User: The target is a nuclear transport factor 2 family protein from Phyllobacteriaceae.

Target sequence: MPPLTKMPTPFIWVAAALLTNAAVLPMTGPAAANGDLPAPVQTWYGALGAVDRSALEDVLADDARIDLRDLGIVQTRDEFLDSLDAWAEANKNAEILTRPGKATGNNAIAVEVCYRFPSNEVLFEETFELTGEKITRSVQQQLSENCEGF

Starting minibinder sequence: MKKRVRLEPKNDDLIIRVYNDGSVVFEVSEDKKEEYKEYVKEVKEEAEKFLEKRLKKSGGKVTDSMLAQISQLIATLAKDNGVSNAYFSEKEEE

Expert: All structures and effects discussed here come from computation, not from experiment.

User: Binder Ser71, in helix 2, grazes target Ala86 and Ala90. What does Ser71 to Met do?

Expert: It scores level with the parent sequence, which stays. Methionine rests against both alanines, but the binder shifts and its Gln69 trades target Phe124 for Leu71, perhaps offsetting any gain.

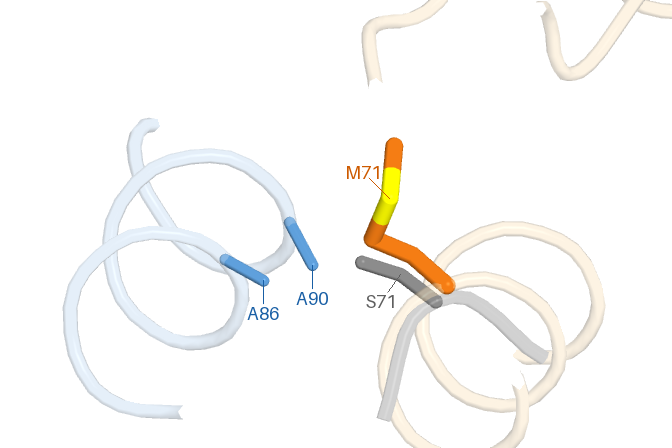
Ser71 to Met beside target Ala86 and Ala90, with the old side chain gray, the new one orange and target residues blue. Throughout, dashed lines are the polar contacts of just the one model drawn; only those that persist from model to model count as bonds in the text.

User: Thr76, in helix 2, touches target Ile73 and hydrogen-bonds to Gln75. What about Thr76 to Asp?

Expert: That is computed to be strongly unfavorable. Aspartate keeps the Ile73 contact but loses Gln75 and sits near target Glu79. Charge repulsion probably helps displace the helix, which also loses target Leu71 and Ser83 contacts.

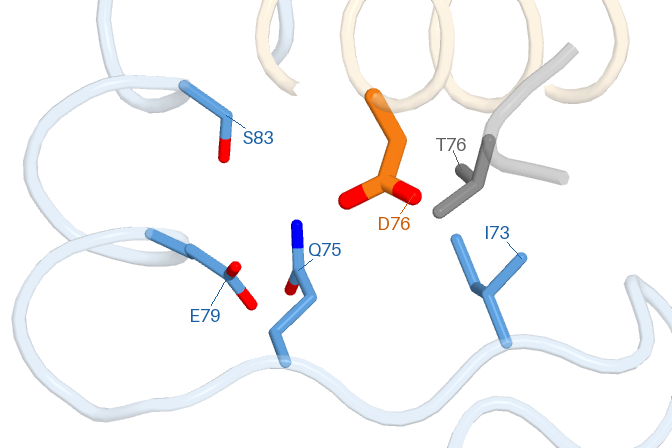
Thr76 to Asp with target Ile73, Gln75, Glu79 and Ser83.

User: Phe50, in helix 1, lies against target Asp70 and Leu71. And Phe50 to Ser?

Expert: The variant scores below the parent sequence. Serine only brushes Leu71, and binder Arg54 loses its salt bridge to Asp70 as the binder moves. The ring likely supplies nonpolar cover that this target loop needs.

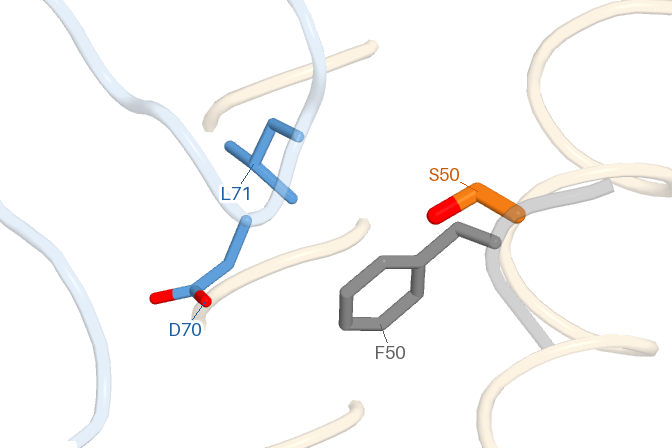
Phe50 to Ser with target Asp70 and Leu71.

User: Glu90, in strand 4, has no lasting contact with the target. How does Glu90 to Tyr fare?

Expert: It scores higher and becomes the parent sequence. Tyrosine makes no consistent contact either, though binder Gln69 now reaches target Leu71. The contacts offer no clear explanation.

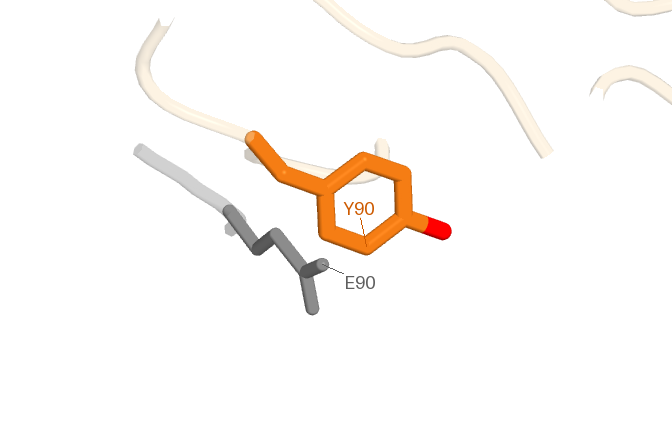
Glu90 to Tyr, with no target residue close enough to draw.

User: Lys53, in helix 1, also lacks a stable contact. What about Lys53 to Arg?

Expert: The prediction is essentially unchanged, so lysine stays. Arginine keeps the charge and likewise finds no regular partner.

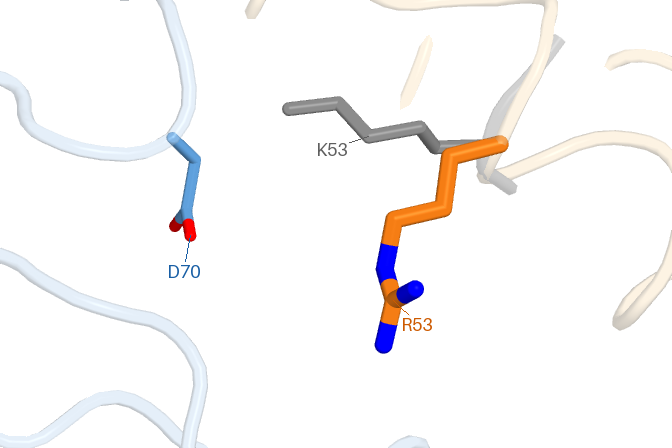
Lys53 to Arg near target Asp70.

User: Next come Arg54 to Glu, Lys57 to Met and Ser65 to Ala together. In helix 1, Arg54 pairs with target Asp70 and hydrogen-bonds to Gln142, while Lys57 touches Glu145. Ser65, in helix 2, contacts target Phe117 and Val122 and hydrogen-bonds to Asn120.

Expert: This variant is far less likely to bind, by the model. Glu54 loses the arginine's partners and approaches target Glu145, which Met57 lets go. Ala65 keeps the nonpolar contacts but not the Asn120 bonds. Repulsion and lost hydrogen bonds may both contribute.

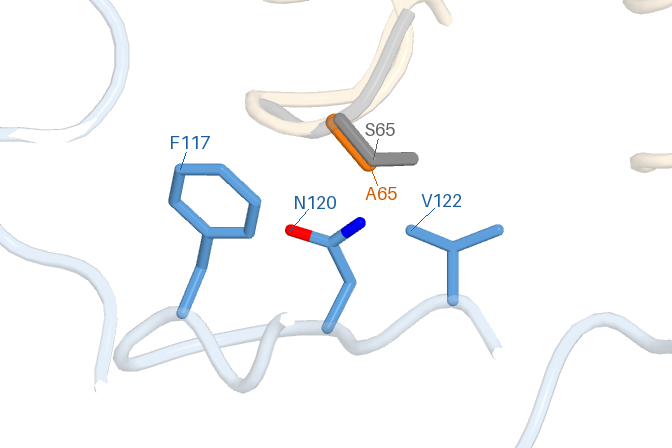
Ser65 to Ala with target Phe117, Asn120 and Val122.

User: What if Arg54 to Glu comes with Asp64 to Gln and Gln72 to Ala? In helix 2, Asp64 touches target Phe117 and hydrogen-bonds to Ser119 and Asn120, and Gln72 meets Trp87.

Expert: The combination is computed to be unfavorable. Glu54 faces the like charges of target Asp70 and Glu145, Gln64 retains only Phe117, and Ala72 makes just glancing contacts. Any of these could account for the decline.

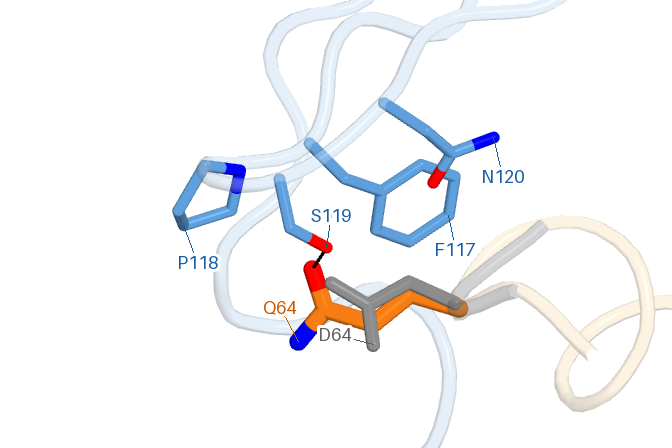
Asp64 to Gln with target Phe117, Pro118, Ser119 and Asn120.

User: Asn85 sits in a binder loop without a steady partner. Does Asn85 to Asp matter?

Expert: It scores about the same and is not kept. Aspartate also stays clear of the target, so its charge probably matters little.

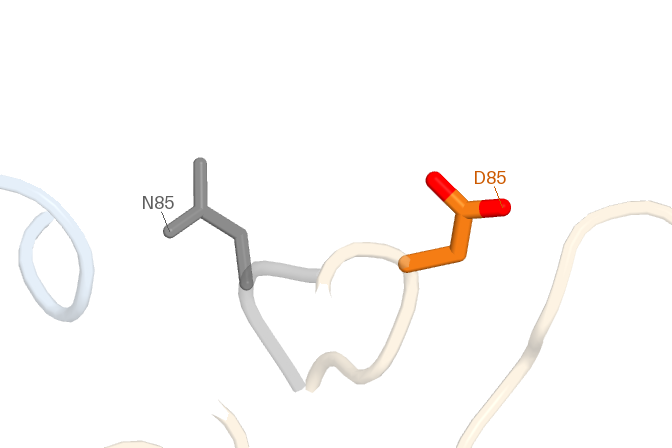
Asn85 to Asp, with the old binder overlaid on the new pose and no target residue close enough to draw.

User: Glu46, in helix 1, skims target Leu71. What happens with Glu46 to Lys?

Expert: The replacement is computed to be favorable and is carried forward. Lysine lies against target Ile73. That contact may help, as may removing a negative charge facing an acidic target.

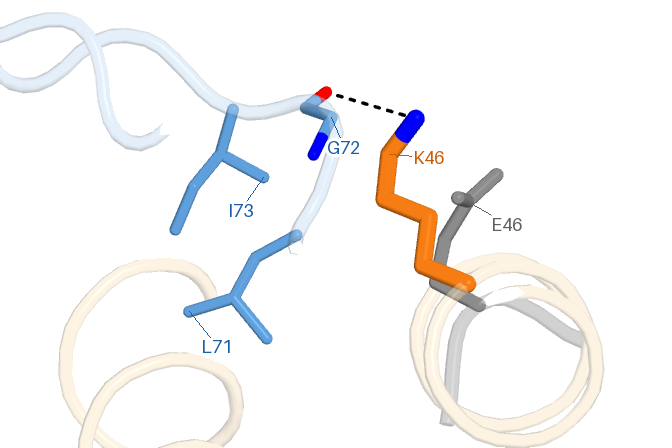
Glu46 to Lys with target Leu71, Gly72 and Ile73.

User: Binder Leu73, in helix 2, nestles against target Leu71 and Ile73. And Leu73 to Phe?

Expert: It scores far below the parent sequence. Phenylalanine reaches the same residues, but the binder is repositioned, suggesting that the rigid ring fits this nonpolar patch poorly.

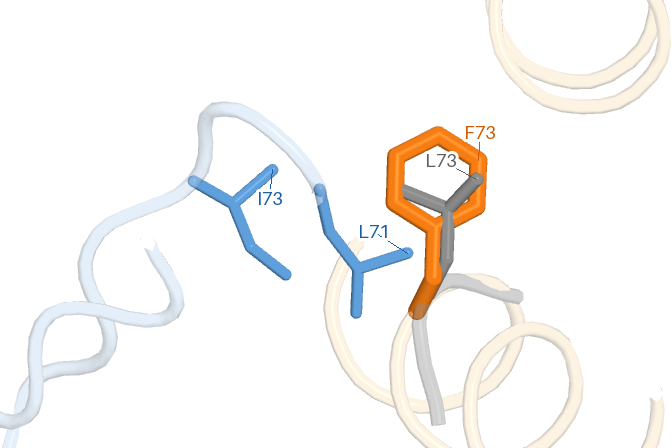
Leu73 to Phe with target Leu71 and Ile73.

User: Gln69, in helix 2, touches target Leu71 and Phe124. What does Gln69 to Lys do?

Expert: The result is computed to be neutral, leaving the parent sequence in place. Lysine keeps Leu71, forms a salt bridge with target Asp70 and hydrogen-bonds to Gln140. However, binder Arg54 loses Asp70, so one bridge may simply replace another.

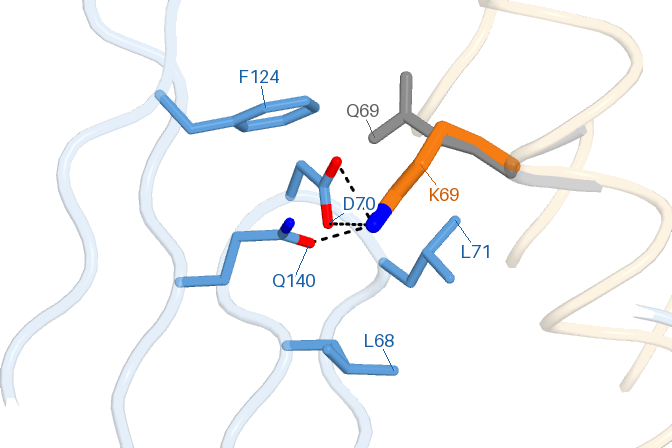
Gln69 to Lys with target Asp70, Leu71, Phe124 and Gln140, the old binder overlaid on the new pose.

User: Asp80, in helix 2, lies near the like charge of target Glu79. What about Asp80 to Glu?

Expert: It scores on a par, so aspartate remains. The longer side chain touches Glu79, but any repulsion presumably persists.

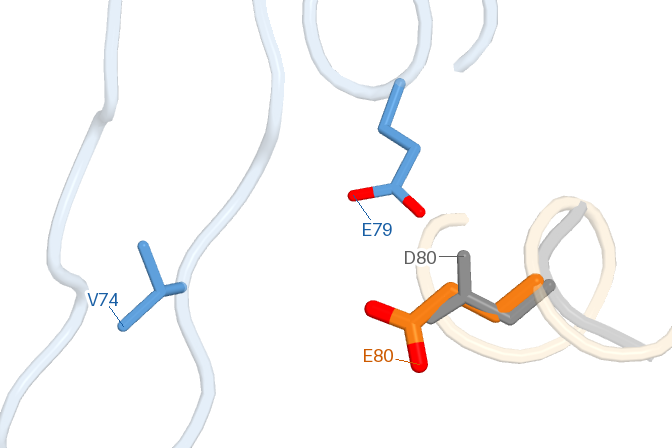
Asp80 to Glu with target Val74 and Glu79.

User: Lys46 currently rests on target Ile73. How does Lys46 to Asn compare?

Expert: It is about as likely to bind, by the model, and lysine stays. Asparagine only brushes target Leu71, Gly72 and Ile73, so the earlier gain may owe more to losing glutamate than to gaining lysine.

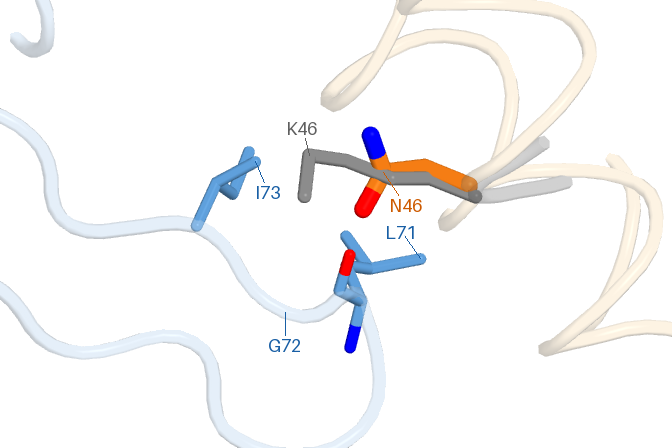
Lys46 to Asn with target Leu71, Gly72 and Ile73.

User: Consider Asp64 to Trp, Ala68 to Phe and Thr76 to Asn, all in helix 2. Asp64 bonds to target Ser119 and Asn120, Ala68 sits against Ala90 and Phe117, and Thr76 meets Ile73 and Gln75.

Expert: Together they are computed to be strongly unfavorable. The binder cannot be placed reliably, so the new contacts are unknown. Large rings may crowd the surface around target Phe117, but no replacement is isolated.

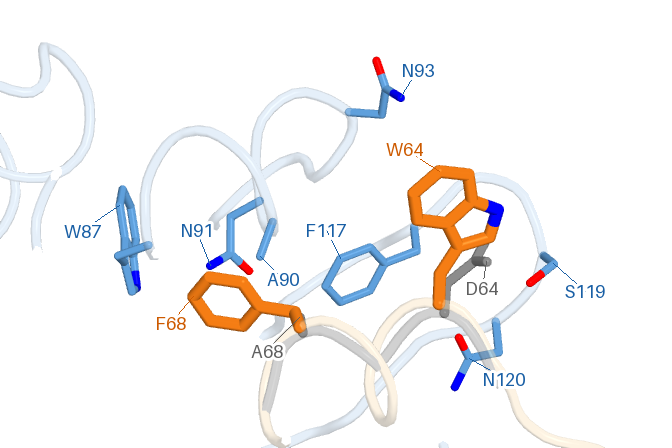
Asp64 to Trp and Ala68 to Phe, overlaid on the earlier design's pose, near target Ala90, Phe117, Ser119 and Asn120.

User: What about Pro9 to Ala with Gln69 to Lys and Asp80 to Glu? Pro9, in strand 1, makes no persistent contact, Gln69 touches target Leu71 and Phe124, and Asp80 is near Glu79.

Expert: This variant scores above the parent sequence and replaces it. Ala9 has no partner, while Lys69 and Glu80 repeat the contacts they made singly. Binder Lys57 gains a salt bridge to target Glu145, and binder Phe88 and Tyr90 reach target Ala86 and Glu89. Since Lys69 and Glu80 are each neutral alone, the gain could come from Ala9 or from the combination.

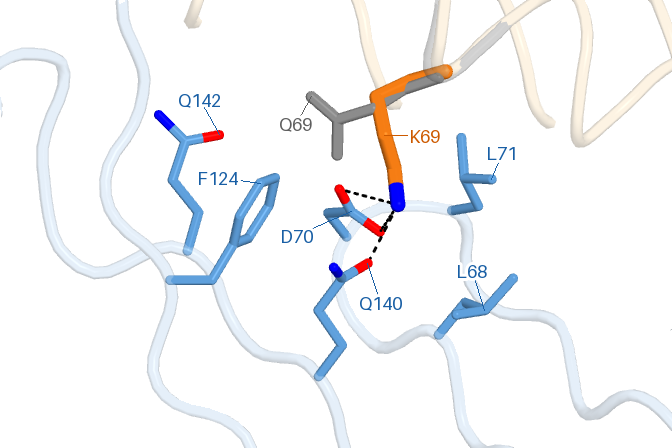
Gln69 to Lys with target Asp70, Leu71, Phe124, Gln140 and Gln142.

User: Now take Leu73 to Lys, Leu77 to Gln and Glu93 to Arg. Leu73 contacts target Leu71 and Ile73, nearby Leu77 grazes Ile73, and Glu93, in the binder's tail, grazes Ser119.

Expert: The variant is much less likely to bind, by the model, and has no dependable placement. Putting charged and polar groups against a nonpolar patch is a plausible cause, though their separate effects are unknown.

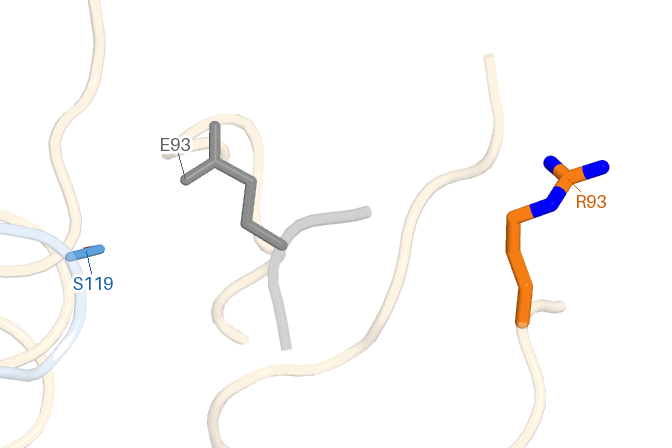
Glu93 to Arg near target Ser119, overlaid on the earlier design's pose.

User: And Arg54 to Leu, Lys69 to Leu and Leu73 to Met? Arg54 now bonds to target Gln142, Lys69 engages Asp70, Leu71 and Gln140, and Leu73 meets Leu71 and Ile73.

Expert: That set scores below the parent sequence. Leu54 hardly reaches the target, Leu69 touches target Leu71 and Phe124, and Met73 keeps the leucine's partners. Lost polar bonds, including binder Lys57's bridge to Glu145, may outweigh the nonpolar contacts.

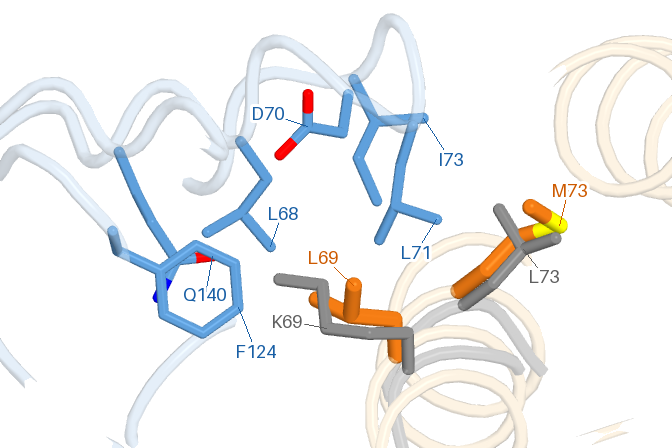
Lys69 to Leu and Leu73 to Met with target Asp70, Leu71, Ile73, Phe124 and Gln140.

User: What of Ser65 to Ala, Ala68 to Ser and Phe88 to Val? Ser65 bonds to target Asn120, Ala68 touches Ala90 and Phe117, and Phe88, in strand 4, touches Ala86.

Expert: These are computed to be unfavorable. Ala65 loses Asn120, Ser68 swaps its nonpolar contacts for a hydrogen bond to target Asn91, and Val88 keeps Ala86. Binder Thr63 and Asp64 also lose hydrogen bonds, so a weakened network around target Ser119 and Asn120 may be responsible.

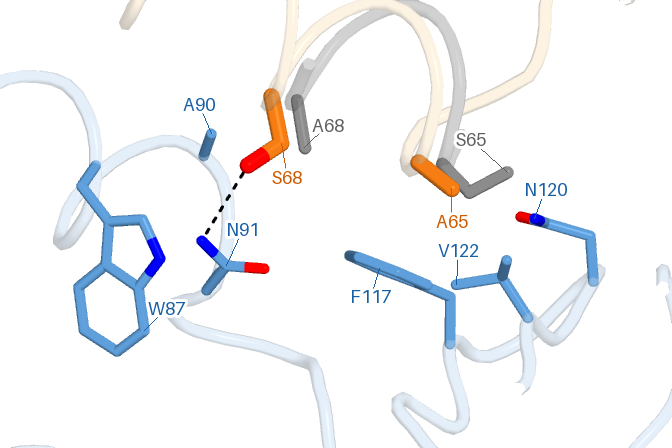
Ser65 to Ala and Ala68 to Ser with target Ala90, Asn91, Phe117, Asn120 and Val122.

User: Which design is best overall?

Expert: The one carrying Pro9 to Ala, Glu46 to Lys, Gln69 to Lys, Asp80 to Glu and Glu90 to Tyr. It scores far above the start, with a confidently predicted interface.

Final sequence: MKKRVRLEAKNDDLIIRVYNDGSVVFEVSEDKKEEYKEYVKEVKEKAEKFLEKRLKKSGGKVTDSMLAKISQLIATLAKENGVSNAYFSYKEEE

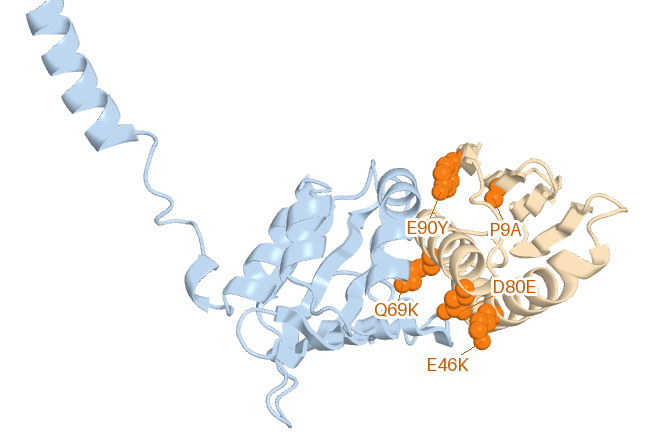
The whole final complex, with the target pale blue, the binder pale orange and side chains that differ from the start as orange spheres.

User: What does this target want from a binder?

Expert: The predictions favor nonpolar cover for target Leu71 and Ile73, supplied by a large Phe50 and an aliphatic Leu73, with Thr76 alongside bonding to target Gln75. They also favor short polar residues at binder positions 63 to 65, bonding to target Ser119 and Asn120, and a small Ala68 against target Phe117. Basic side chains at 54, 57 and 69 appear to suit target Gln142, Glu145 and Asp70. Evidence for these last two groups comes mostly from combined replacements. Tyrosine is preferred to glutamate at binder position 90, for unclear reasons.

The predictions argue against acidic residues at binder positions 46 and 76, serine at 50 and phenylalanine at 73. Less certainly, they disfavor glutamate at 54, lysine at 73, bulky rings at 64 and 68, and losing the Ser65 hydroxyl.